# Recognizing a charged helical surface on a YhbY protein

A surface that mixes charged and nonpolar side chains poses a chemical problem: a binder must cover the nonpolar patches without burying nearby charges unpartnered. The target here was a YhbY family RNA-binding protein from Thermoplasmata, possibly a single domain of it, and the binder was an antibody Fv. All structures and binding effects came from computation rather than experiment.

Target: MNKKTIKNIKGRAQPLEPSIHIGKEGITENIVAEVSKQLKKHKIVKVRLLQNMEMDRREAGVRLAEAADAIMIEVRGRTVVLAKK

Starting design: VH: QVQLVQSGGEVKKPGASVKVSCKASGYFYYLASASWVRQAPGQGLEWMGWIKLVFNNVKYAQKVQGRVSMTIDTHTSTANMELRSLRSDDTAVYYCAKLRPTHVRHLTSWSIEVWGQGTTVTVSS VL: DVVMTQSPLSLPVTLGQPASISCRSSQSLVDSEGDNLLSWFQQRPGQSPRRLIYKASNRASGVPDRFSGSGSGTDFTLKISRVEAEDVGVYYCMQSFQVPLTFGGGTKVEIK

Computed backbone of the complex, before any changes:
């Protein structure tokens, strides 16, 4: 994926509301499956990392992206933007 | 494209340990899983094990069980494999490889997507 | 462990001619989704392996269309429609159906 495509995805993601929330239980198989389902349908998903999620935000994004076979586009505050490959 | 760059070759004596590193690089790259595969001179490919961080899943091949440790540092995107109590038959090229899940519904099946350039480890007295 | 058996071990081919490599597994590689968990890798002389085919028949990105994979269950084939000089090397199949991951013994393709 090139820089121009990534910029485009970031712009499209900016107005999106997070559709998936990760809290105290962390990343689960059900969350990974839901991320993948939304990526198939929408190509982009915004994930909210709730305050009670203890894992480092970047590490959570990296683990989630790899498990969902996705590209991690950005980690911004407590949100992670993933894109379909 | 994700690129895997491994540490340089090493010569070791029997009984020593070796640590091979594998760094992922490229735009928007990350590393949260890795497999290690080795190839003795003139031989085929032998799977050594893998590490997948998402559910803290680590598996080692029976032949190296007890002598190997695999880790990943997500901040530096670096995988490390340490092989202890080296023997002459550990002489091989050691490859790291990035894993990819086969299906999102079955996170138990993972395959090899990208290979590093290899690290030659020679064990001789 | 799943045993992977490749044939032939050595495959001399004339430039421009087709090549066919067989891979057999000791058990079915079909998963619950109906996919065959079989990959093909190419290792050129002095180089690391590179992925050619995944899930038995899907060509990896950047792989020329002269490479194709087929087969199901326990019997798989890699074909090169017209061999080029750059196709010299050793080809390996690998199953990812279960741990440990296992490879075929390799097929050495060379130009005669």
């Amino acid at each position: 994926m090139n820089k121009k495509t990534i910029k485009n995805i970031k712009g499209r993601a900016q107005p999106l509301e997070p559709s998936i929330h990760i809290g105290k239980e962390g990343i689960t198989e059900n969350i990974v499956a839901e991320v993948s389902k939304q990526l198939k349908k929408h190509k982009i998903v915004k994930v909210r990392l709730l305050q009670n999620m203890e894992m480092d935000r970047r590490e959570a994004g990296v683990r989630l992206a790899e498990a969902a076979d996705a590209i991690m586009i950005e980690v911004r505050g407590r949100t992670v933007v993933l894109a379909k490959k | 494209q994700v690129q895997l760059v491994q540490s340089g070759g090493e010569v070791k004596k029997p009984g020593a340990s070796v640590k091979v590193s594998c760094k992922a690089s490229g735009y928007f790259y990350y590393l949260a899983s890795a497999s290690w595969v080795r190839q003795a001179p003139g031989q085929g490919l032998e799977w050594m094990g893998w590490i997948k961080l998402v559910f803290n899943n680590v598996k080692y091949a029976q032949k190296v069980q007890g002598r190997v440790s695999m880790t990943i540092d997500t901040h530096t995107s670096t995988a490390n494999m340490e092989l202890r109590s080296l023997r002459s038959d550990d002489t091989a090229v050691y490859y790291c490889a990035k894993l990819r899940p086969t299906h999102v519904r079955h996170l138990t099946s993972w395959s090899i997507e990208v290979w590093g350039q290899g690290t030659t480890v020679t064990v001789s007295s | 462990d799943v045993v992977m058996t490749q044939s032939p071990l050595s495959l001399p081919v004339t430039l421009g001619q087709p090549a066919s490599i067989s891979c057999r597994s000791s058990q079915s590689l079909v998963d619950s989704e109906g996919d065959n968990l079989l990959s093909w890798f190419q290792q050129r002389p002095g180089q690391s392996p590179r992925r050619l085919i995944y899930k038995a028949s899907n060509r990896a990105s950047g792989v020329p269309d002269r490479f194709s994979g087929s087969g199901s269950g326990t019997d798989f084939t890699l074909k090169i429609s017209r061999v080029e000089a750059e196709d010299v090397g050793v080809y390996y199949c690998m199953q990812s159906f279960q741990v440990p991951l296992t490879f075929g013994g390799g097929t050495k393709v060379e130009i005669k």

HC and LC denote the binder's heavy and light chains, and each chain is numbered sequentially.

Initially, HC CDR-H1 lay against target V62, A65 and E66 and reached the N-terminal helix. CDR-H2 met target T28, E29 and R63, while CDR-H3 formed salt bridges with target E66 and D69.

## HC Y27F, Y30W and S33G

Under HC Y27F, Y30W and S33G, the predicted interaction was strongly disfavoured. No reliable pose emerged. The edits removed the hydrogen-bonding hydroxyls that HC Y30 had offered the backbone of target A70 and HC S33 had offered target E66. Either loss may have mattered, as may the altered ring beside target K3.

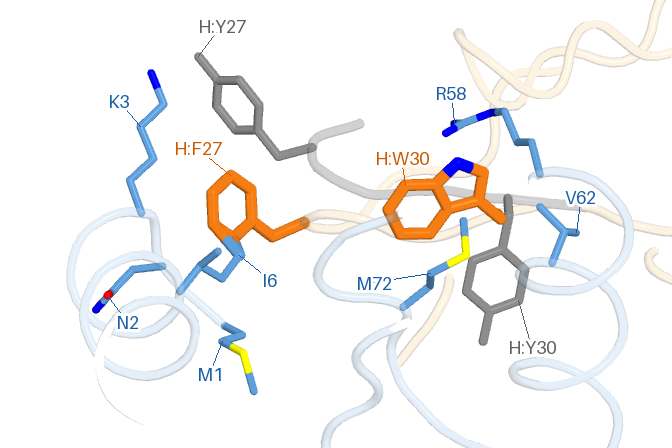
HC Y30W and Y27F near target K3, I6, V62 and M72, with old side chains gray, new ones orange and target residues blue. Only one of the repeated predictions is pictured each time, with dashes for its possible hydrogen bonds; the text counts only contacts that most of the models share.

## HC Y29F, Y30R and F55V

When HC Y29F, Y30R and F55V were introduced, predicted binding weakened sharply. The complex could not be modelled confidently. HC Y29 had lacked stable contacts, but the other edits stripped aromatic rings from the target's V62/M72 patch and T28/E29, plausibly costing packing at both.

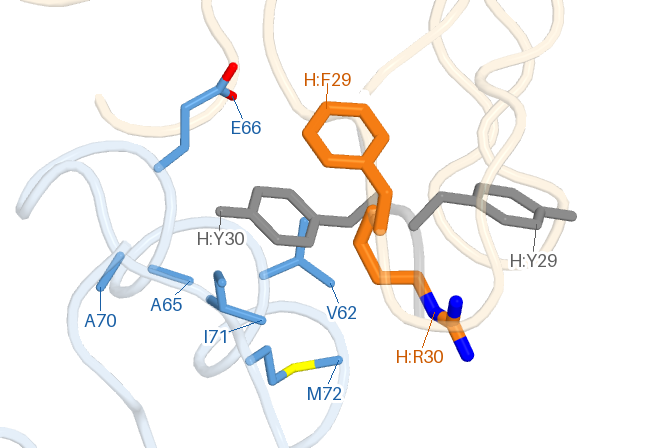
HC Y30R and Y29F near target V62, A65, E66 and M72.

## HC F28N, N56F and L99M

With HC F28N, N56F and L99M, computed affinity was lowered. HC N28 still met target I6 and added hydrogen bonds to the backbone of target M72 and I73. HC F56 lost a faint contact with target R63, while HC M99 still grazed target E66. These contacts did not explain the decline.

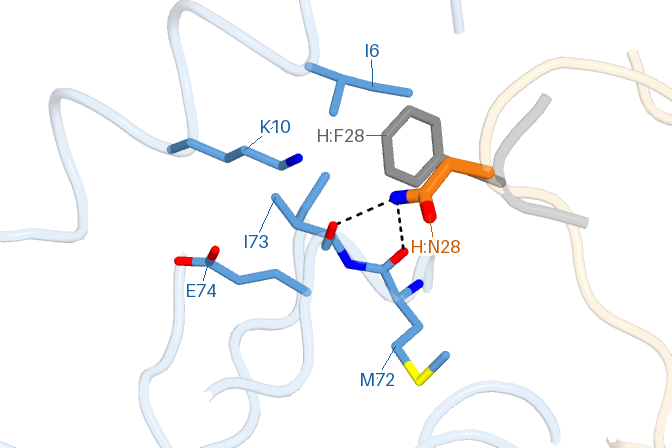
HC F28N near target I6, M72 and I73.

## HC A32N

For HC A32N alone, modelled binding worsened greatly. No dependable pose remained. The alanine had packed against target V62 and E66, hydrogen-bonding to the latter through its backbone. So close an approach probably left no room for a larger, polar side chain.

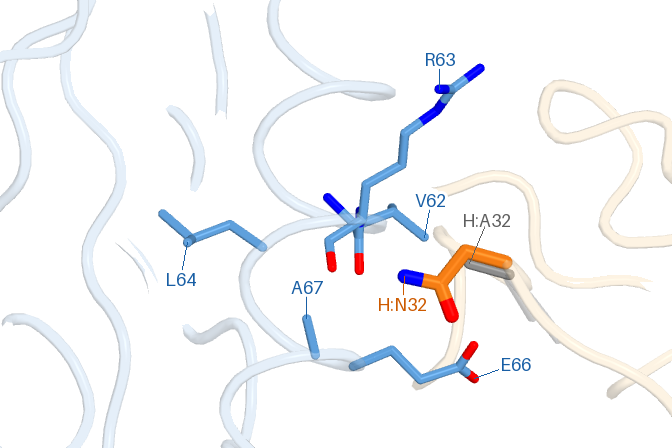
HC A32N overlaid on the earlier pose, beside target V62, R63 and E66.

## HC T108I

Prediction placed HC T108I about level with the best design so far. Neither side chain held a lasting target contact, so the added nonpolar surface apparently went unused. The starting design was retained.

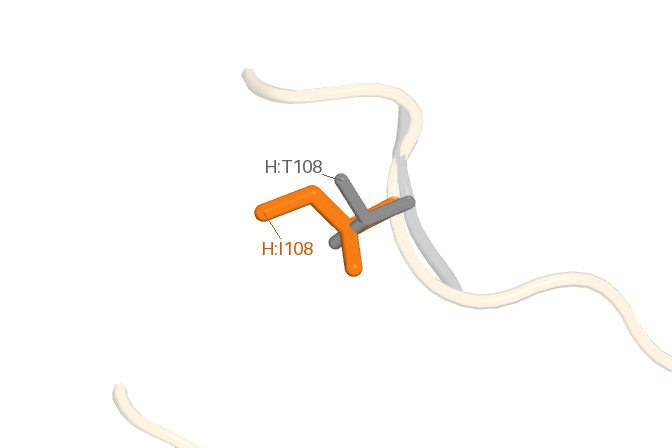
HC T108I, with no target residue close enough to be drawn.

## HC Y27D, L31I and F55S

Under HC Y27D, L31I and F55S, the computed interaction was disfavoured. HC D27 only brushed target K3 and I6, HC S55 lost hold of target T28 and E29, and HC I31 stayed peripheral. HC L107 also left target V32. A new hydrogen bond from HC H75 to target D56 apparently could not offset the lost packing.

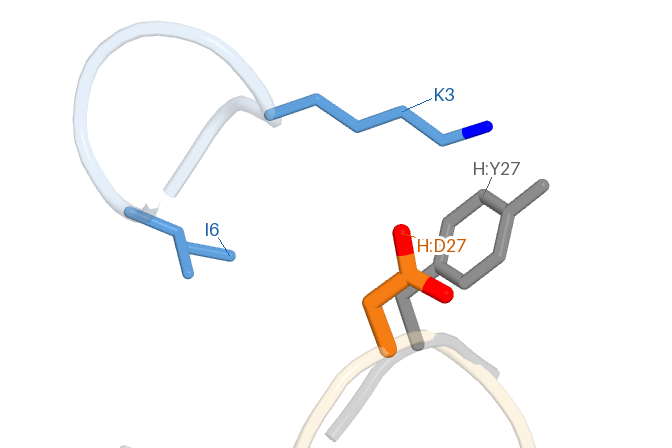
HC Y27D near target K3 and I6.

## HC L31K

Introducing HC L31K severely weakened predicted binding. The pose became uncertain, although the leucine had only grazed target V62 and E66. Lysine may have been costly to desolvate there or may have disturbed the loop; a nearby glutamate did not guarantee a useful salt bridge.

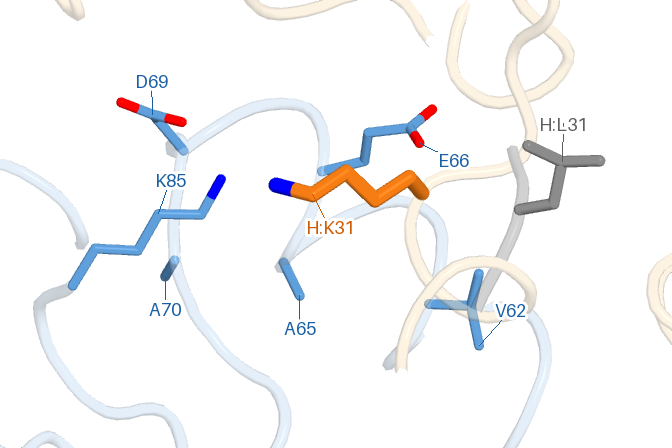
HC L31K overlaid on the earlier pose, near target V62, E66, D69 and K85.

## HC F28G, Y30N and R105G

With HC F28G, Y30N and R105G, expected affinity was raised. HC N30 kept contact with target V62 and hydrogen-bonded to target R58, giving up the tyrosine's broader packing. HC G28 lightly met target I6, I71 and M72, HC G105 approached target V32 and A33, and framework HC T74 gained packing against target V62. Smaller side chains may have let the loops settle differently, though no edit could be credited individually. All three were carried forward.

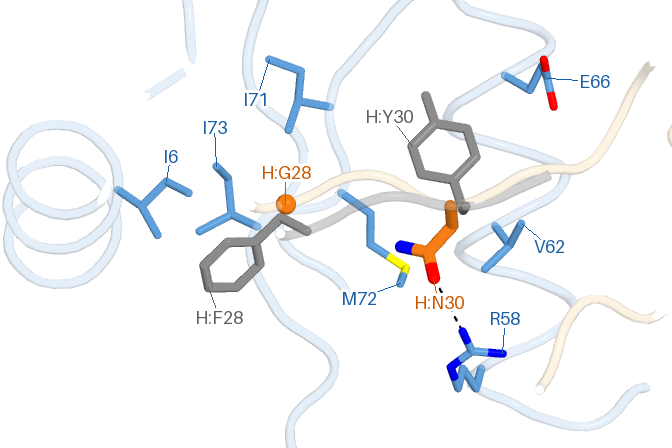
HC Y30N and F28G near target I6, R58, V62 and M72.

## HC Y27D, N30V and W110K

For HC Y27D, N30V and W110K, modelled binding deteriorated markedly. No credible pose was found. HC Y27 had covered target N2, K3 and I6, and HC W110 had rested on target E66 and A67. Replacing both rings with charges, while removing the amide that bonded to target R58, probably sacrificed too much.

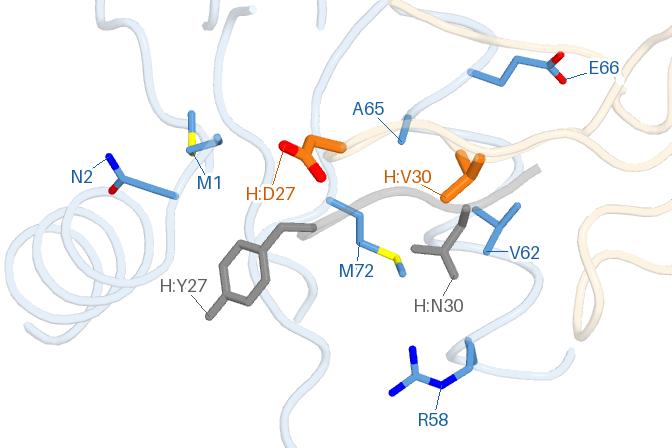
HC Y27D and N30V near target N2, R58, V62 and M72.

## HC N30L

HC N30L was predicted to bind about as well as the best design so far. Leucine gave up the hydrogen bond to target R58 but packed against target M72 as well as V62. Polar and nonpolar contacts seemed to trade evenly, and asparagine stayed.

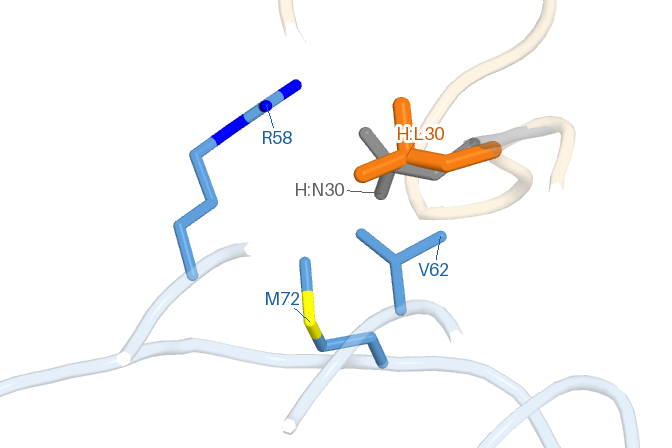
HC N30L near target R58, V62 and M72.

## HC Y27K, N30D and A32D

Under HC Y27K, N30D and A32D, the predicted interaction was heavily disfavoured. Without a trustworthy pose, the cause could only be inferred. HC K27 brought like charge toward target K3, and HC D32 did so toward target E66, perhaps outweighing any attraction between HC D30 and target R58.

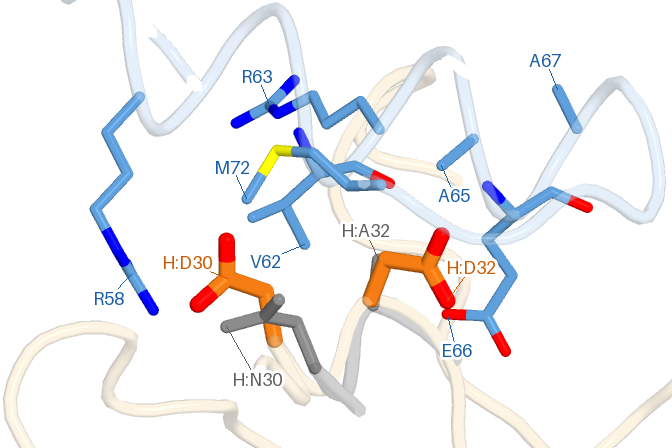
HC A32D and N30D overlaid on the earlier pose, near target R58, V62 and E66.

## HC Y27E, A32T and L99R

When HC Y27E, A32T and L99R were introduced, computed binding fell steeply. The pose was unresolved. Both new charges looked complementary, HC E27 to target K3 and HC R99 to target E66. However, the mutant also lost an aromatic contact and put a branched side chain where alanine had fitted against target V62.

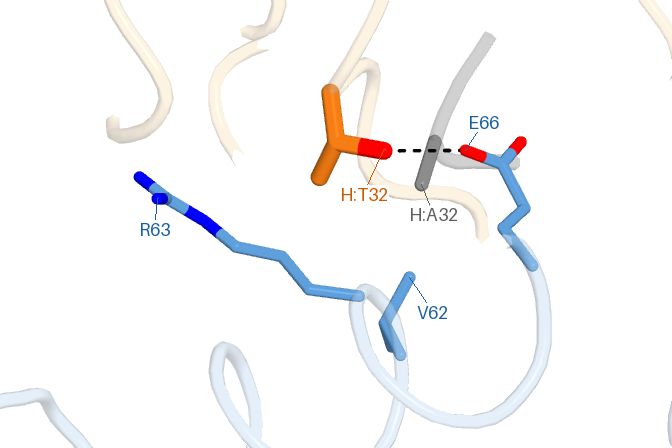
HC A32T near target V62, R63 and E66.

## HC Y29S, N30K and V104S

With HC Y29S, N30K and V104S, predicted affinity was lowered. HC K30 packed against target V62 and M72 but placed its charge near target R58, a likely repulsion. HC S104 traded packing for hydrogen bonds to target S36 and the A68 backbone. HC S29 remained out of steady contact, and HC Y27 slipped off target K3.

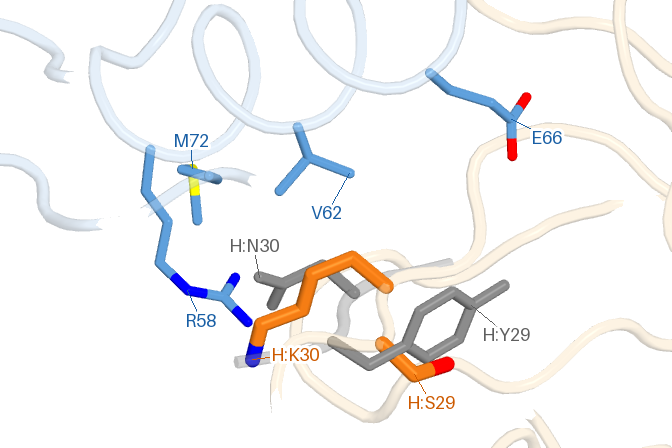
HC N30K and Y29S near target R58, V62 and M72.

## HC Y27L, N30E and L53Q

For HC Y27L, N30E and L53Q, modelled binding worsened. HC E30 formed a salt bridge with target R58, and HC Q53 preserved the contacts with target R63. Yet HC L27 disengaged from the N-terminal helix, HC A32 left target V62, and HC N56 lost a hydrogen bond to target R63. One ion pair apparently did not repay these losses.

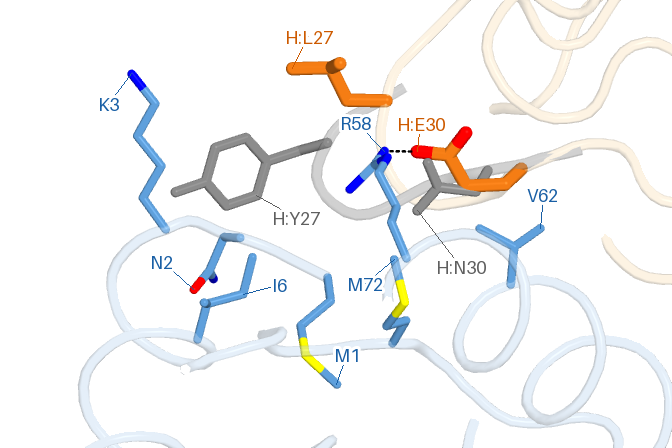
HC N30E and Y27L near target K3, I6, R58 and V62.

## HC L31F, H106N and S109Y

Prediction placed HC L31F, H106N and S109Y above the best design so far. HC F31 only skimmed target V62 and E66, and the other two positions still lacked stable contacts. Elsewhere, HC N30 gained hydrogen bonds to the backbone of target A70 and M72, and HC H103 to that of target A67, while HC N30 and V104 shed some packing. The benefit was probably indirect, through loop shape. All three edits were kept.

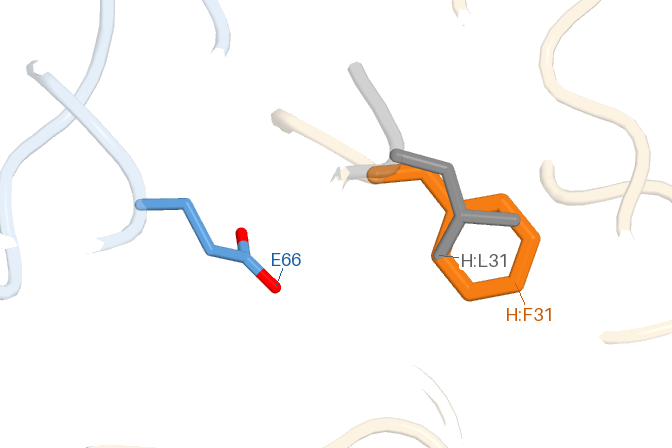
HC L31F beside target E66.

## HC T108I in the updated background

Under HC T108I, the predicted interaction was favoured. Unlike threonine, isoleucine lightly touched target V32 and A67, and HC F55 gained packing against target V32. The same edit had been neutral earlier, suggesting that the intervening changes brought this nonpolar patch within reach. It was carried forward.

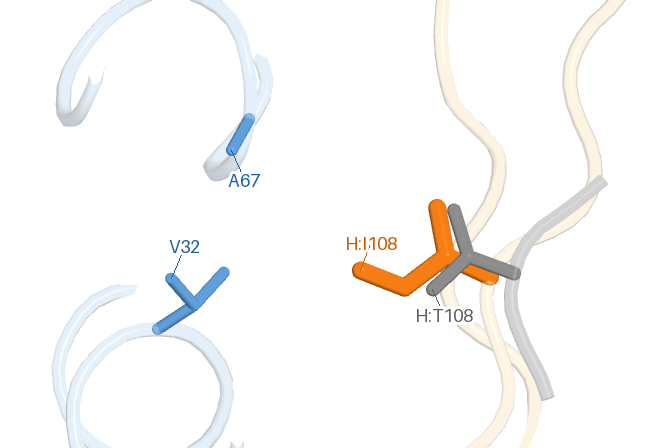
HC T108I near target V32 and A67.

## HC Y27G, L53F and F55Y

When HC Y27G, L53F and F55Y were introduced, expected binding weakened drastically. No convincing pose survived. Glycine removed the ring covering target N2, K3 and I6. The other edits added bulk beside target R63 and a hydroxyl to the ring lying on target I27, T28, E29 and V32, and either may have disrupted the fit.

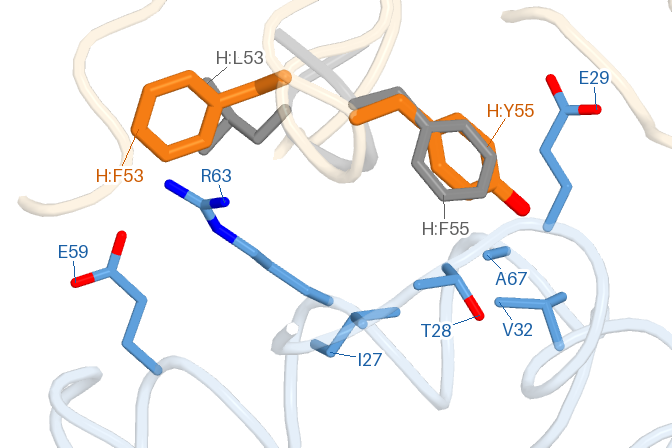
HC F55Y and L53F near target I27, E29, V32 and R63.

## What this target wants from a binder

The best design overall carried HC F28G, Y30N, L31F, R105G, H106N, T108I and S109Y, with the LC unchanged. It was predicted to bind far better than the start, through a confidently modelled interface.

Final design: VH: QVQLVQSGGEVKKPGASVKVSCKASGYGYNFASASWVRQAPGQGLEWMGWIKLVFNNVKYAQKVQGRVSMTIDTHTSTANMELRSLRSDDTAVYYCAKLRPTHVGNLIYWSIEVWGQGTTVTVSS VL: DVVMTQSPLSLPVTLGQPASISCRSSQSLVDSEGDNLLSWFQQRPGQSPRRLIYKASNRASGVPDRFSGSGSGTDFTLKISRVEAEDVGVYYCMQSFQVPLTFGGGTKVEIK

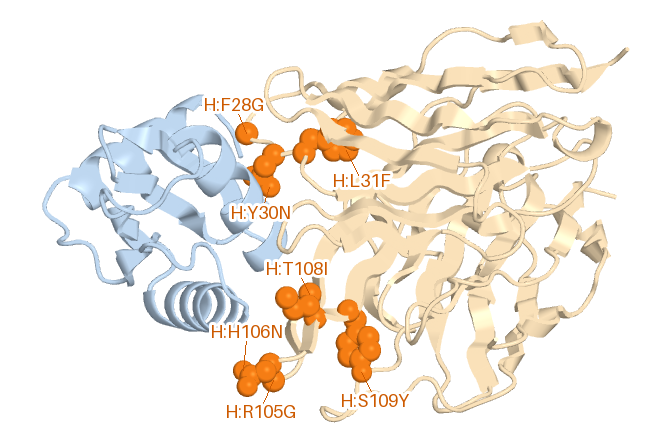
The final complex, with the target pale blue, the binder pale orange and side chains that differ from the start as orange spheres.

The predictions favoured a close fit around target V62 and E66, with a small alanine at HC 32. HC S33 and K98 supplied polar partners for target E66, and HC R100 paired with target D69. HC N56 hydrogen-bonded to target R63, and HC T74 to target E59.

Aromatic rings flanked this centre: HC Y27 on the target's N-terminal helix, HC F55 on target I27–E29 and V32, and HC W110 on target E66 and A67. Every mutant replacing one fared worse in prediction, though always alongside other edits. HC 30 accepted neutral asparagine or leucine, and isoleucine at HC 108 helped once it could reach target V32 and A67.

The predictions argued against enlarging HC A32, placing lysine at HC 31, or trading packing for charge merely because an opposite charge lay nearby.